A protein surface made of exposed strands poses a mixed chemical problem. Its backbone edges need hydrogen-bond partners, its aromatic rings need shelter from water, and its charged side chains need compatible neighbours. The site here, on interleukin-18 from Oryzias, presents all of these to a 64-residue minibinder. Every structure and binding effect described is computed, and none is measured.

Target sequence: METSVLNFVGTCEDSFLFEEAPSGMEEDAFRISNCNLSNCWIQSKEQKFLILRDSGSLDVQDLNLEERQQSECRFNIQYYLNTNRETTRKRPVILYALKNDQKVAVCCHDEQKICSQAMDLPKNIDEANHKALFYRTKVSTNLYMFESSVYRSCFLAFEPLEKDSCFYKLVLRHKLEDEPDEPCQVIVSQV

Starting binder: GMYLITPEEMLEIIKEIKDTDLRKKNGVTIEELEELEKAVKKDPKEAADILENHFQQLVVPKLN

Co-folded model of the target and the binder:
């Protein structure tokens, strides 16, 4: 049976909008989607917000209501398409902010460290993974997990800089199957 | 390309997935498909939540 692979985008009135993966796509290739989620806050359950500094540093801090209106805490999520059945319940994404009209992506530096990188978002990712590519799984309303495509079983997490510290950072956290999900859960809400 | 799928068309797609090998290709249970089916009939917003949570990618019969 000939088939199509559809990726859910959202609704228009009572109808459902889908984007079809391009014909002839390789199973482990990714193609940029025409859809994204714009203008969102990325935060911990403790209401610590991810921010992109002018220096390019990804910092985490408390924000009052005025600070939340500033551009440094505004992120976007670019969706990607593939035909890999493993991603039926996960969405391939790149997280980025805008700085002087330049896209700056959240990237995995290694198995533990997250960094930022200015880049044009790739239209195609042909060989399995990219350090800016994550698999997003929805846990509940506004609550997600983001698994590194490169460092599998490692997830975005907000963690204290030191034990009992009030200062936090965004890291990759390795999660075993029998460990709780909560430390790897991230809140994404639209402004 | 983009496809705008009506509730009626979505119900036909769900039935095709249930009745063929597409269910295995999608990696879903009959119960999951029936929950989606009920939501499509009741409230498109509930159906959209189920799609976003559990069916972000669907393998369907070739579209024209």
């Amino acid at each position: 049976m000939e088939t199509s692979v559809l990726n859910f985008v959202g609704t228009c009135e009572d109808s459902f909008l889908f984007e079809e993966a391009p014909s002839g796509m390789e199973e482990d290739a990714f193609r940029i989607s025409n859809c994204n989620l714009s203008n969102c806050w990325i935060q911990s359950k403790e209401q610590k917000f991810l921010i992109l500094r002018d220096s390019g540093s990804l910092d985490v801090q408390d924000l009052n209501l005025e600070e939340r209106q500033q551009s440094e805490c505004r992120f976007n999520i670019q969706y990607y398409l593939n035909t890999n059945r493993e991603t039926t319940r996960k969405r391939p994404v790149i997280l980025y902010a805008l700085k002087n009209d330049q896209k700056v992506a959240v990237c995995c530096h290694d198995e533990q460290k997250i960094c930022s990188q200015a880049m044009d978002l790739p239209k195609n990712i042909d060989e399995a993974n990219h350090k800016a590519l994550f698999y997003r799984t929805k846990v509940s309303t506004n609550l997600y997990m983001f698994e590194s495509s490169v460092y599998r079983s490692c997830f975005l997490a907000f963690e204290p800089l030191e034990k009992d510290s009030c200062f936090y950072k965004l890291v990759l956290r390795h999660k075993l199957e029998d460990e709780p999900d909560e430390p790897c859960q991230v809140i994404v809400s639209q402004v | 390309g983009m496809y705008l799928i009506t509730p009626e068309e979505m119900l036909e797609i769900i039935k095709e997935i249930k009745d063929t090998d597409l269910r295995k290709k999608n990696g879903v249970t009959i119960e999951e498909l029936e929950e989606l089916e009920k939501a499509v009939k009741k409230d498109p917003k509930e159906a959209a939540d189920i799609l976003e949570n559990h069916f972000q990618q669907l393998v369907v019969p070739k579209l024209n």

The binder's first strand pairs with target F16, F18 and E20, and its second runs along target E2 to F8. Between them in the sequence lie four helices, which help cover target F8, F16 and F18 and reach target K138. Edits always refer to the binder. Each candidate is built on the working design, the best so far, and compared with it.

If K25N is made, the binder is predicted to bind about equally well. This helix 2 position hydrogen-bonds to target R85 through its backbone, which asparagine can do as readily as lysine. The edit is set aside.

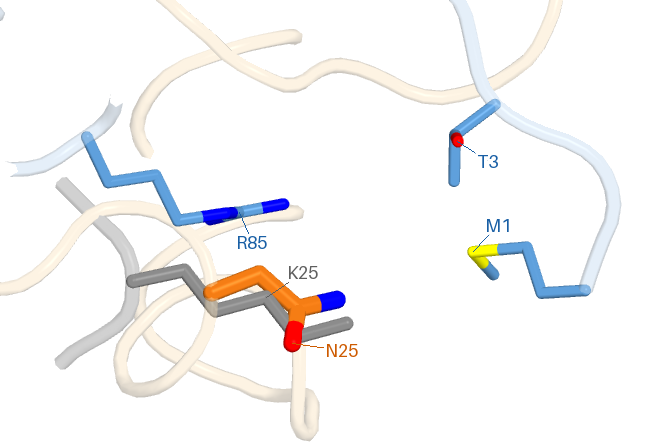
K25N is shown near target M1, T3 and R85, with the old side chain gray, the new one orange and target residues blue. Each close-up shows one of several predicted models, with close polar atoms joined by dashes; the text counts only contacts that most of the models share.

Here is what I5F, T6V and K25E do together: they leave predicted affinity about unchanged. In the first strand, F5 keeps isoleucine's backbone pairing with target F16 and its contact with target F18, and also reaches target L6. V6, like threonine, only grazes target S15, while E25 loses the bond to target R85. None is kept.

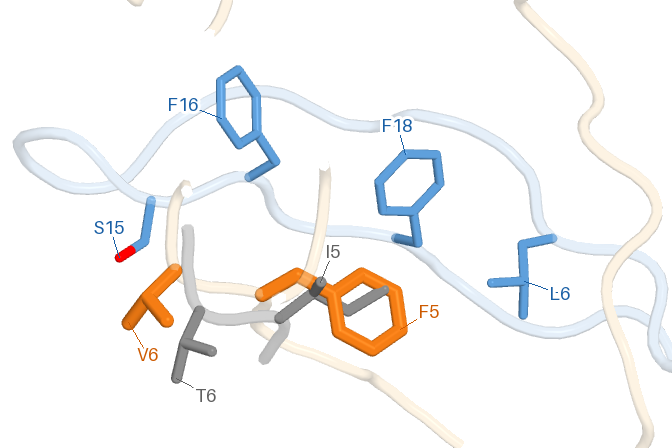
I5F and T6V are shown with target L6, S15, F16 and F18.

The model suggests that N26L hinders recognition of the target. In helix 2, asparagine only brushes target R85 and T88, whereas leucine bonds to target T87 through its backbone. Elsewhere, binder A48 leaves target F8 and binder V60 loses its packing against target S4. A nonpolar side chain beside this polar loop may disturb the fit, and the edit is dropped.

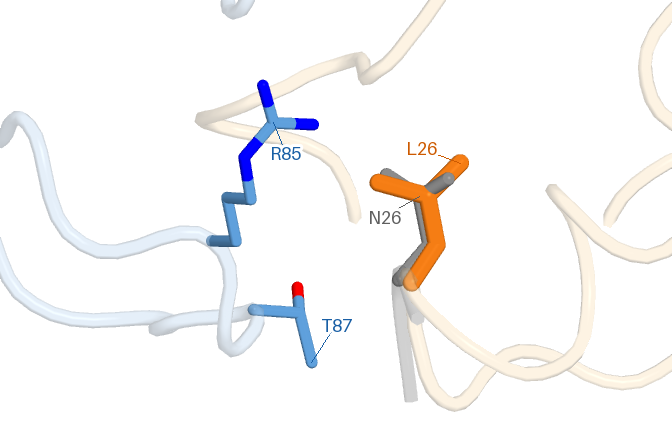
N26L is shown with target R85 and T87.

Following M2K and Q57R, predicted affinity is roughly maintained. In the first strand, K2 retains methionine's contact with target C35 but gives up target L17 and E19. In the second, R57 trades glutamine's hydrogen bonds to target N82 for one to target T88, and lies along target V5 and T83 to R85. Gains and losses may cancel, and the working design stands.

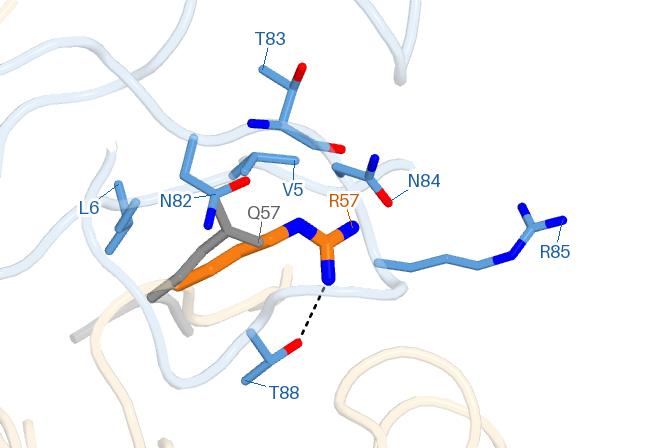
Q57R is shown with target V5, N82, N84, R85 and T88.

With L4K, K24E and K25E, the binder is expected to bind about as well as before. Lysine's long hydrocarbon stem preserves leucine's contacts with target S15 and L17 and adds target C12. Position 24 has no lasting contact in either form, and E25 again loses the bond to target R85. This candidate is not adopted.

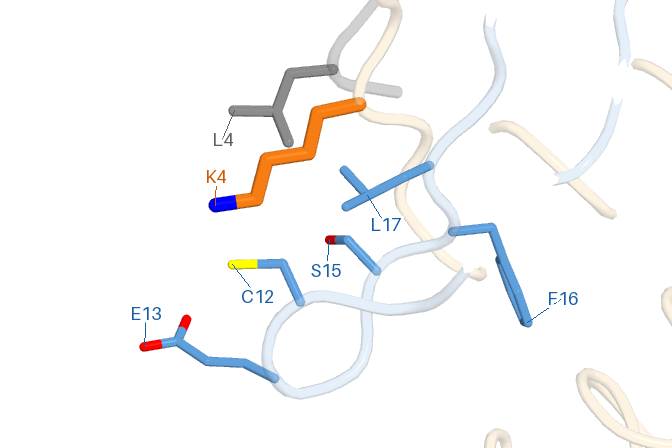
L4K is shown with target C12, S15 and L17.

T6S keeps predicted affinity about where it is. This loop position barely meets target S15 as threonine, or target S15 and F16 as serine, so the lost methyl group probably does little at the interface. Threonine stays.

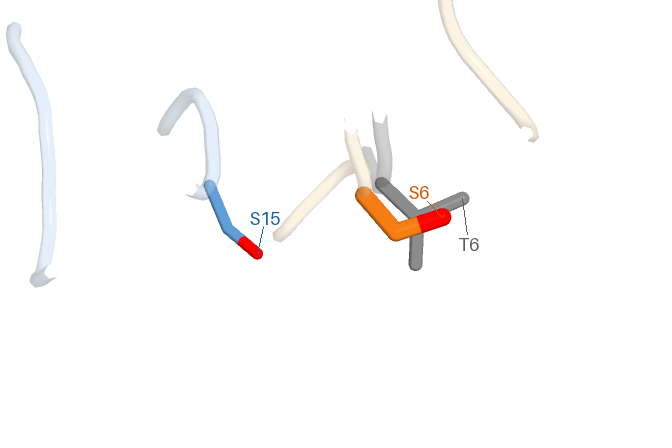
T6S is shown beside target S15.

The model suggests that Y3W, I5T and E32Y together weaken recognition. The first strand keeps its backbone pairing, but W3 reaches target L6 while losing tyrosine's hydrogen bond to target E20. The smaller, polar T5 no longer covers target F18, and neither does binder L51. In helix 3, Y32 loses the salt bridge to target R89. Uncovering an aromatic ring is a plausible cost, though no edit is isolated. All are discarded.

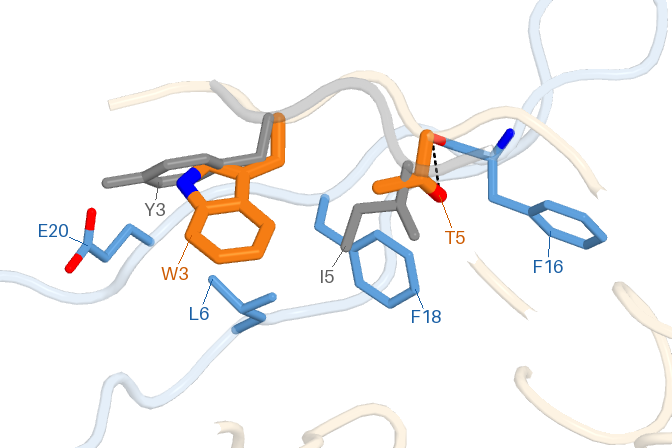
Y3W and I5T are shown with target L6, F16, F18 and E20.

Following L4K, N53Q and Q56S, predicted affinity increases. K4 again adds target C12. In helix 4, Q53 stays against target K138 and, being longer than asparagine, hydrogen-bonds to the backbone of target V139. S56 preserves the second strand's pairing with target F8 and T88 and adds a bond to the T88 backbone. Binder D49 also gains a salt bridge to target K138, and binder E52 a hydrogen bond to target Y144. The added polar contacts may explain the gain, but the edits share the credit and all enter the working design.

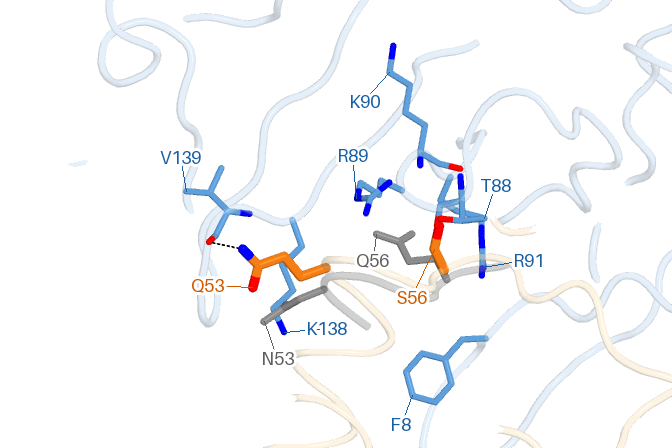
Q56S and N53Q are shown with target F8, T88, R91, K138 and V139.

If K4P and A47V are made, the binder is predicted to bind worse. Proline, generally ill suited to a strand, keeps only target L17 of lysine's partners. In helix 4, V47 touches target F16 as alanine does, but binder V40 loses that ring and binder P7 and P44 leave target D14. Strand distortion or crowding could be responsible, and neither edit is kept.

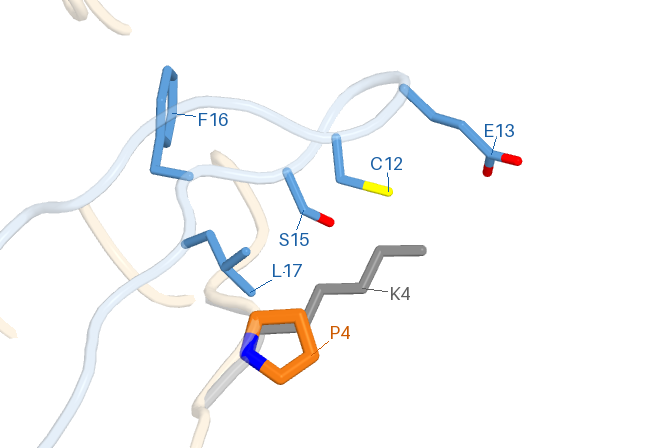
K4P is shown with target C12, S15 and L17.

Here is what N26S and D49E do: they raise predicted affinity. S26 gives up the backbone bond that asparagine now makes to target T88, and only skims the loop. In helix 4, E49 retains aspartate's salt bridge to target K138 and hydrogen bond to target T141, and also rests against T141. Its extra methylene may improve the fit, although the small serine could matter too. Both are carried forward.

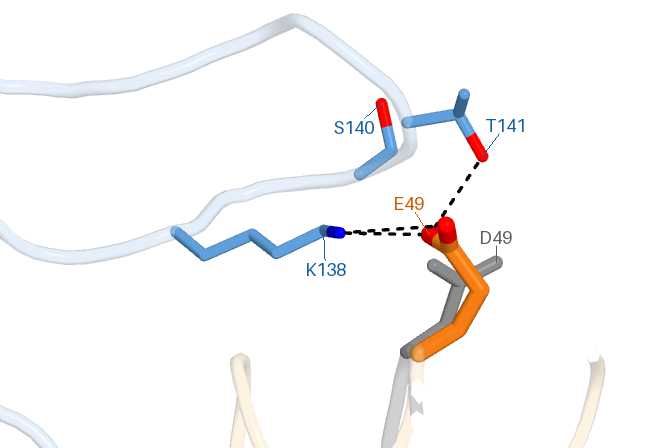
D49E is shown with target K138, S140 and T141.

The model suggests that G1K and M2L impair recognition. K1 pairs with the backbone of target E20 just as glycine does. Branched L2 keeps target E19 but loses target C35, which the longer methionine and lysine both reach. Binder Y3 also stops packing against target E20. Reach at position 2 may matter, and the pair is dropped.

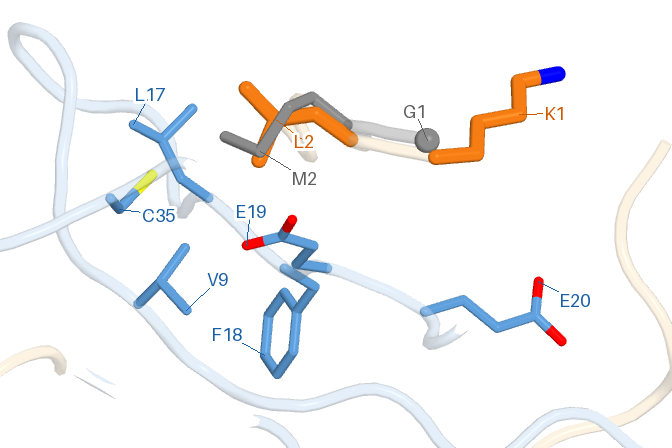
M2L and G1K are shown with target E19, E20 and C35.

Following P7A and Q53S, predicted affinity falls sharply. In helix 1, alanine loses proline's close contact with target D14. S53 hardly touches target K138 and no longer bonds to target V139, presumably because it is too short. Binder Q57 also loses its backbone pairing with target T88. Either edit could drive the loss, and neither is retained.

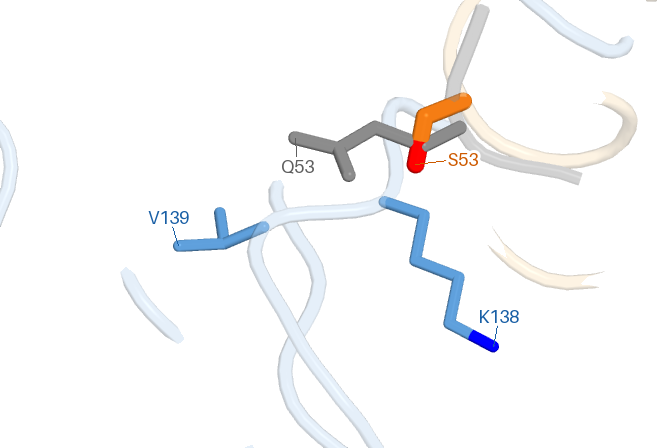
Q53S is shown with target K138 and V139.

With K4D and H54D, the binder is expected to bind far worse. D4 hydrogen-bonds to target S15 and keeps target L17, but loses target C12 and brings negative charge near target E13 and D14. In helix 4, D54 exchanges histidine's bonds to target T88 and R89 for a salt bridge to R89. Binder E52 loses its bond to target Y144. The new polar contacts apparently do not repay these costs, so the working design stands.

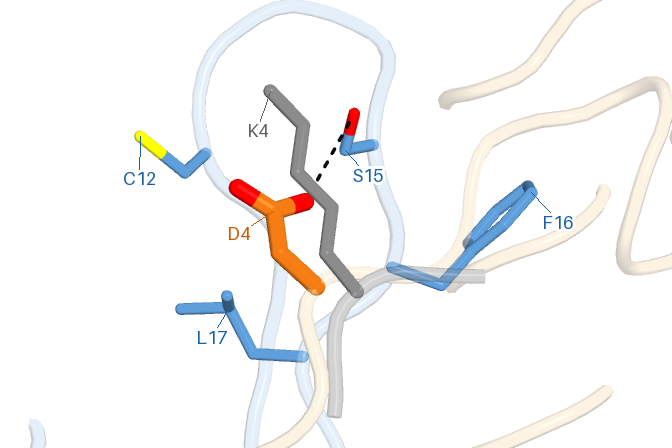
K4D is shown with target C12, S15 and L17.

E32P, made alone, raises predicted affinity. Proline removes helix 3's salt bridge to target R89 and makes no steady contact itself. Elsewhere, binder V28 and F55 settle against target T87, and the backbone of binder Q53 bonds to target R89. Y32 also lacks the bridge, and its candidate fares worse, so proline's rigidity may be what helps, perhaps by repositioning nearby residues. The edit joins the working design.

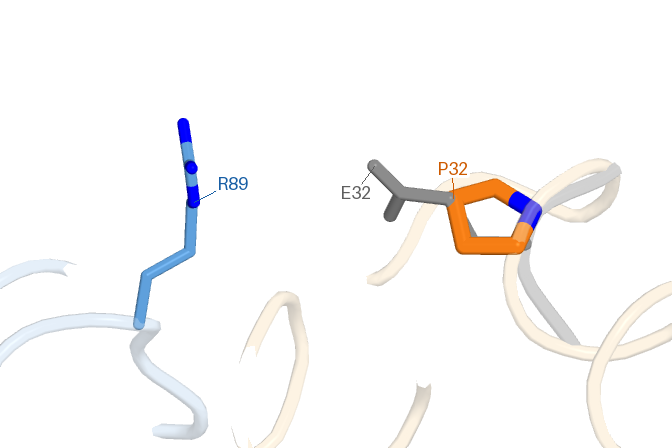
E32P is shown with target R89.

The model suggests that K4Y and P44K hinder recognition. Y4 touches the same target residues as lysine but lacks its charge. In helix 4, K44 trades proline's contact with target D14 for contacts with target T11 and F16 and bonds to the backbone of target C12 and E13. Binder P7 also leaves target D14, and binder L63 loses its bond to target S4. These contacts do not clearly explain the decline, and both edits are dropped.

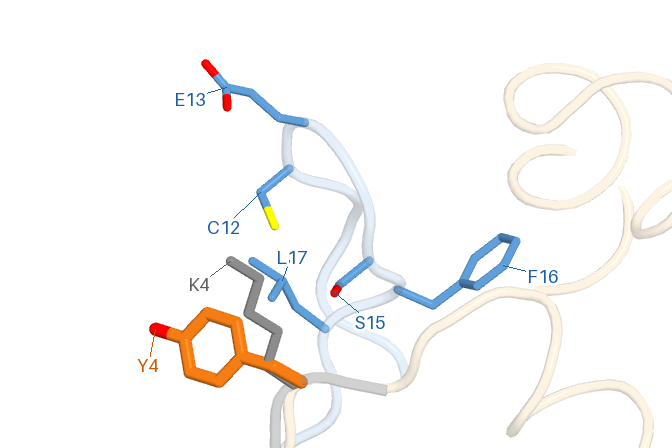
K4Y is shown with target C12, S15 and L17.

Following M2F and L51D, predicted affinity decreases greatly. Methionine, which now spans target V9, F18, E19 and C35, gives way to a ring lying against target L17 and N34. In helix 4, leucine covers target F8, F16 and F18, whereas D51 touches only F8. A charge among these rings is probably costly to strip of water, though F2 may contribute. Neither is kept.

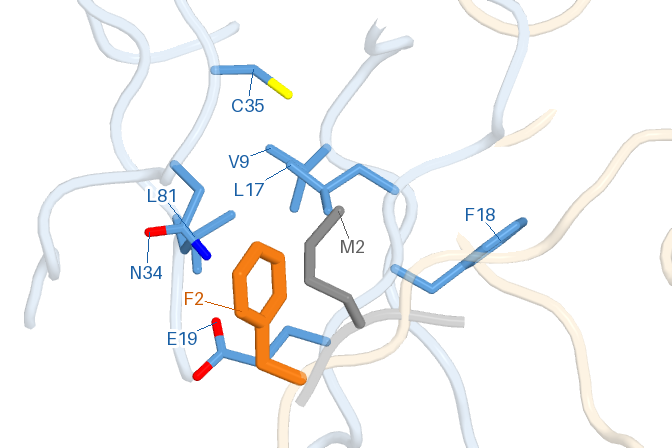
M2F is shown with target V9, L17, F18, E19, N34 and C35.

If M2T, P44M and E52N are made, the binder is predicted to bind far worse. No reliable bound arrangement emerges, so the new contacts are unknown. The edits remove methionine's reach to target C35, the proline against target D14, and a helix 4 glutamate that forms salt bridges with target R136 and K138 and a hydrogen bond with target Y144. Neutral asparagine cannot form those bridges, but its share of the loss is uncertain. The candidate is discarded.

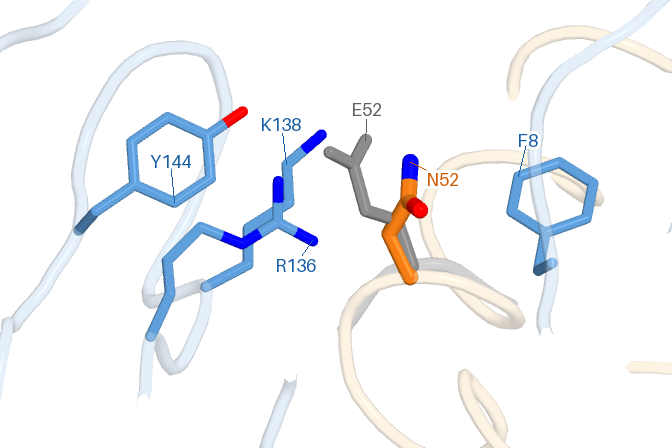
E52N, with the variant laid onto the working design's pose, is shown with target F8, R136, K138 and Y144.

The best design overall carries L4K, N26S, E32P, D49E, N53Q and Q56S. It is predicted to bind far better than the starting binder, through a confidently modelled interface.

Final binder: GMYKITPEEMLEIIKEIKDTDLRKKSGVTIEPLEELEKAVKKDPKEAAEILEQHFSQLVVPKLN

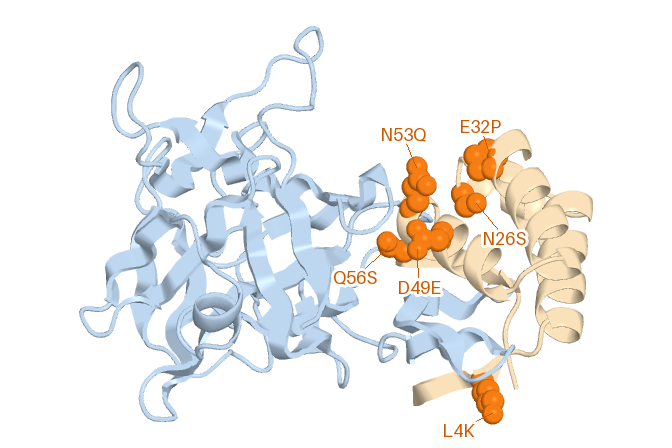
The final complex is shown with the target pale blue, the binder pale orange and the side chains that differ from the start as orange spheres.

The predictions favor a binder that pairs with both target strand edges, through binder positions 1, 3 and 5 on one side and 56, 58, 60 and 62 on the other. Between them, nonpolar binder residues I5, M10, V40, A47, A48 and L51 cover target F8, F16 and F18. Glutamates at binder positions 49 and 52 meet the basic patch of target R136 and K138, and glutamine at 53 reaches the backbone of target V139. Long, flexible side chains appear to suit binder positions 2 and 4, prolines 7, 32 and 44, and small polar serines 26 and 56. Binder positions 6 and 25 tolerate modest changes.

The predictions disfavor leucine at binder position 26. Less certainly, because these edits come in groups, they disfavor a charge at 51, a small polar residue at 5, proline, aspartate or tyrosine at 4, a branched or aromatic residue at 2, and shorter side chains at 52 and 53.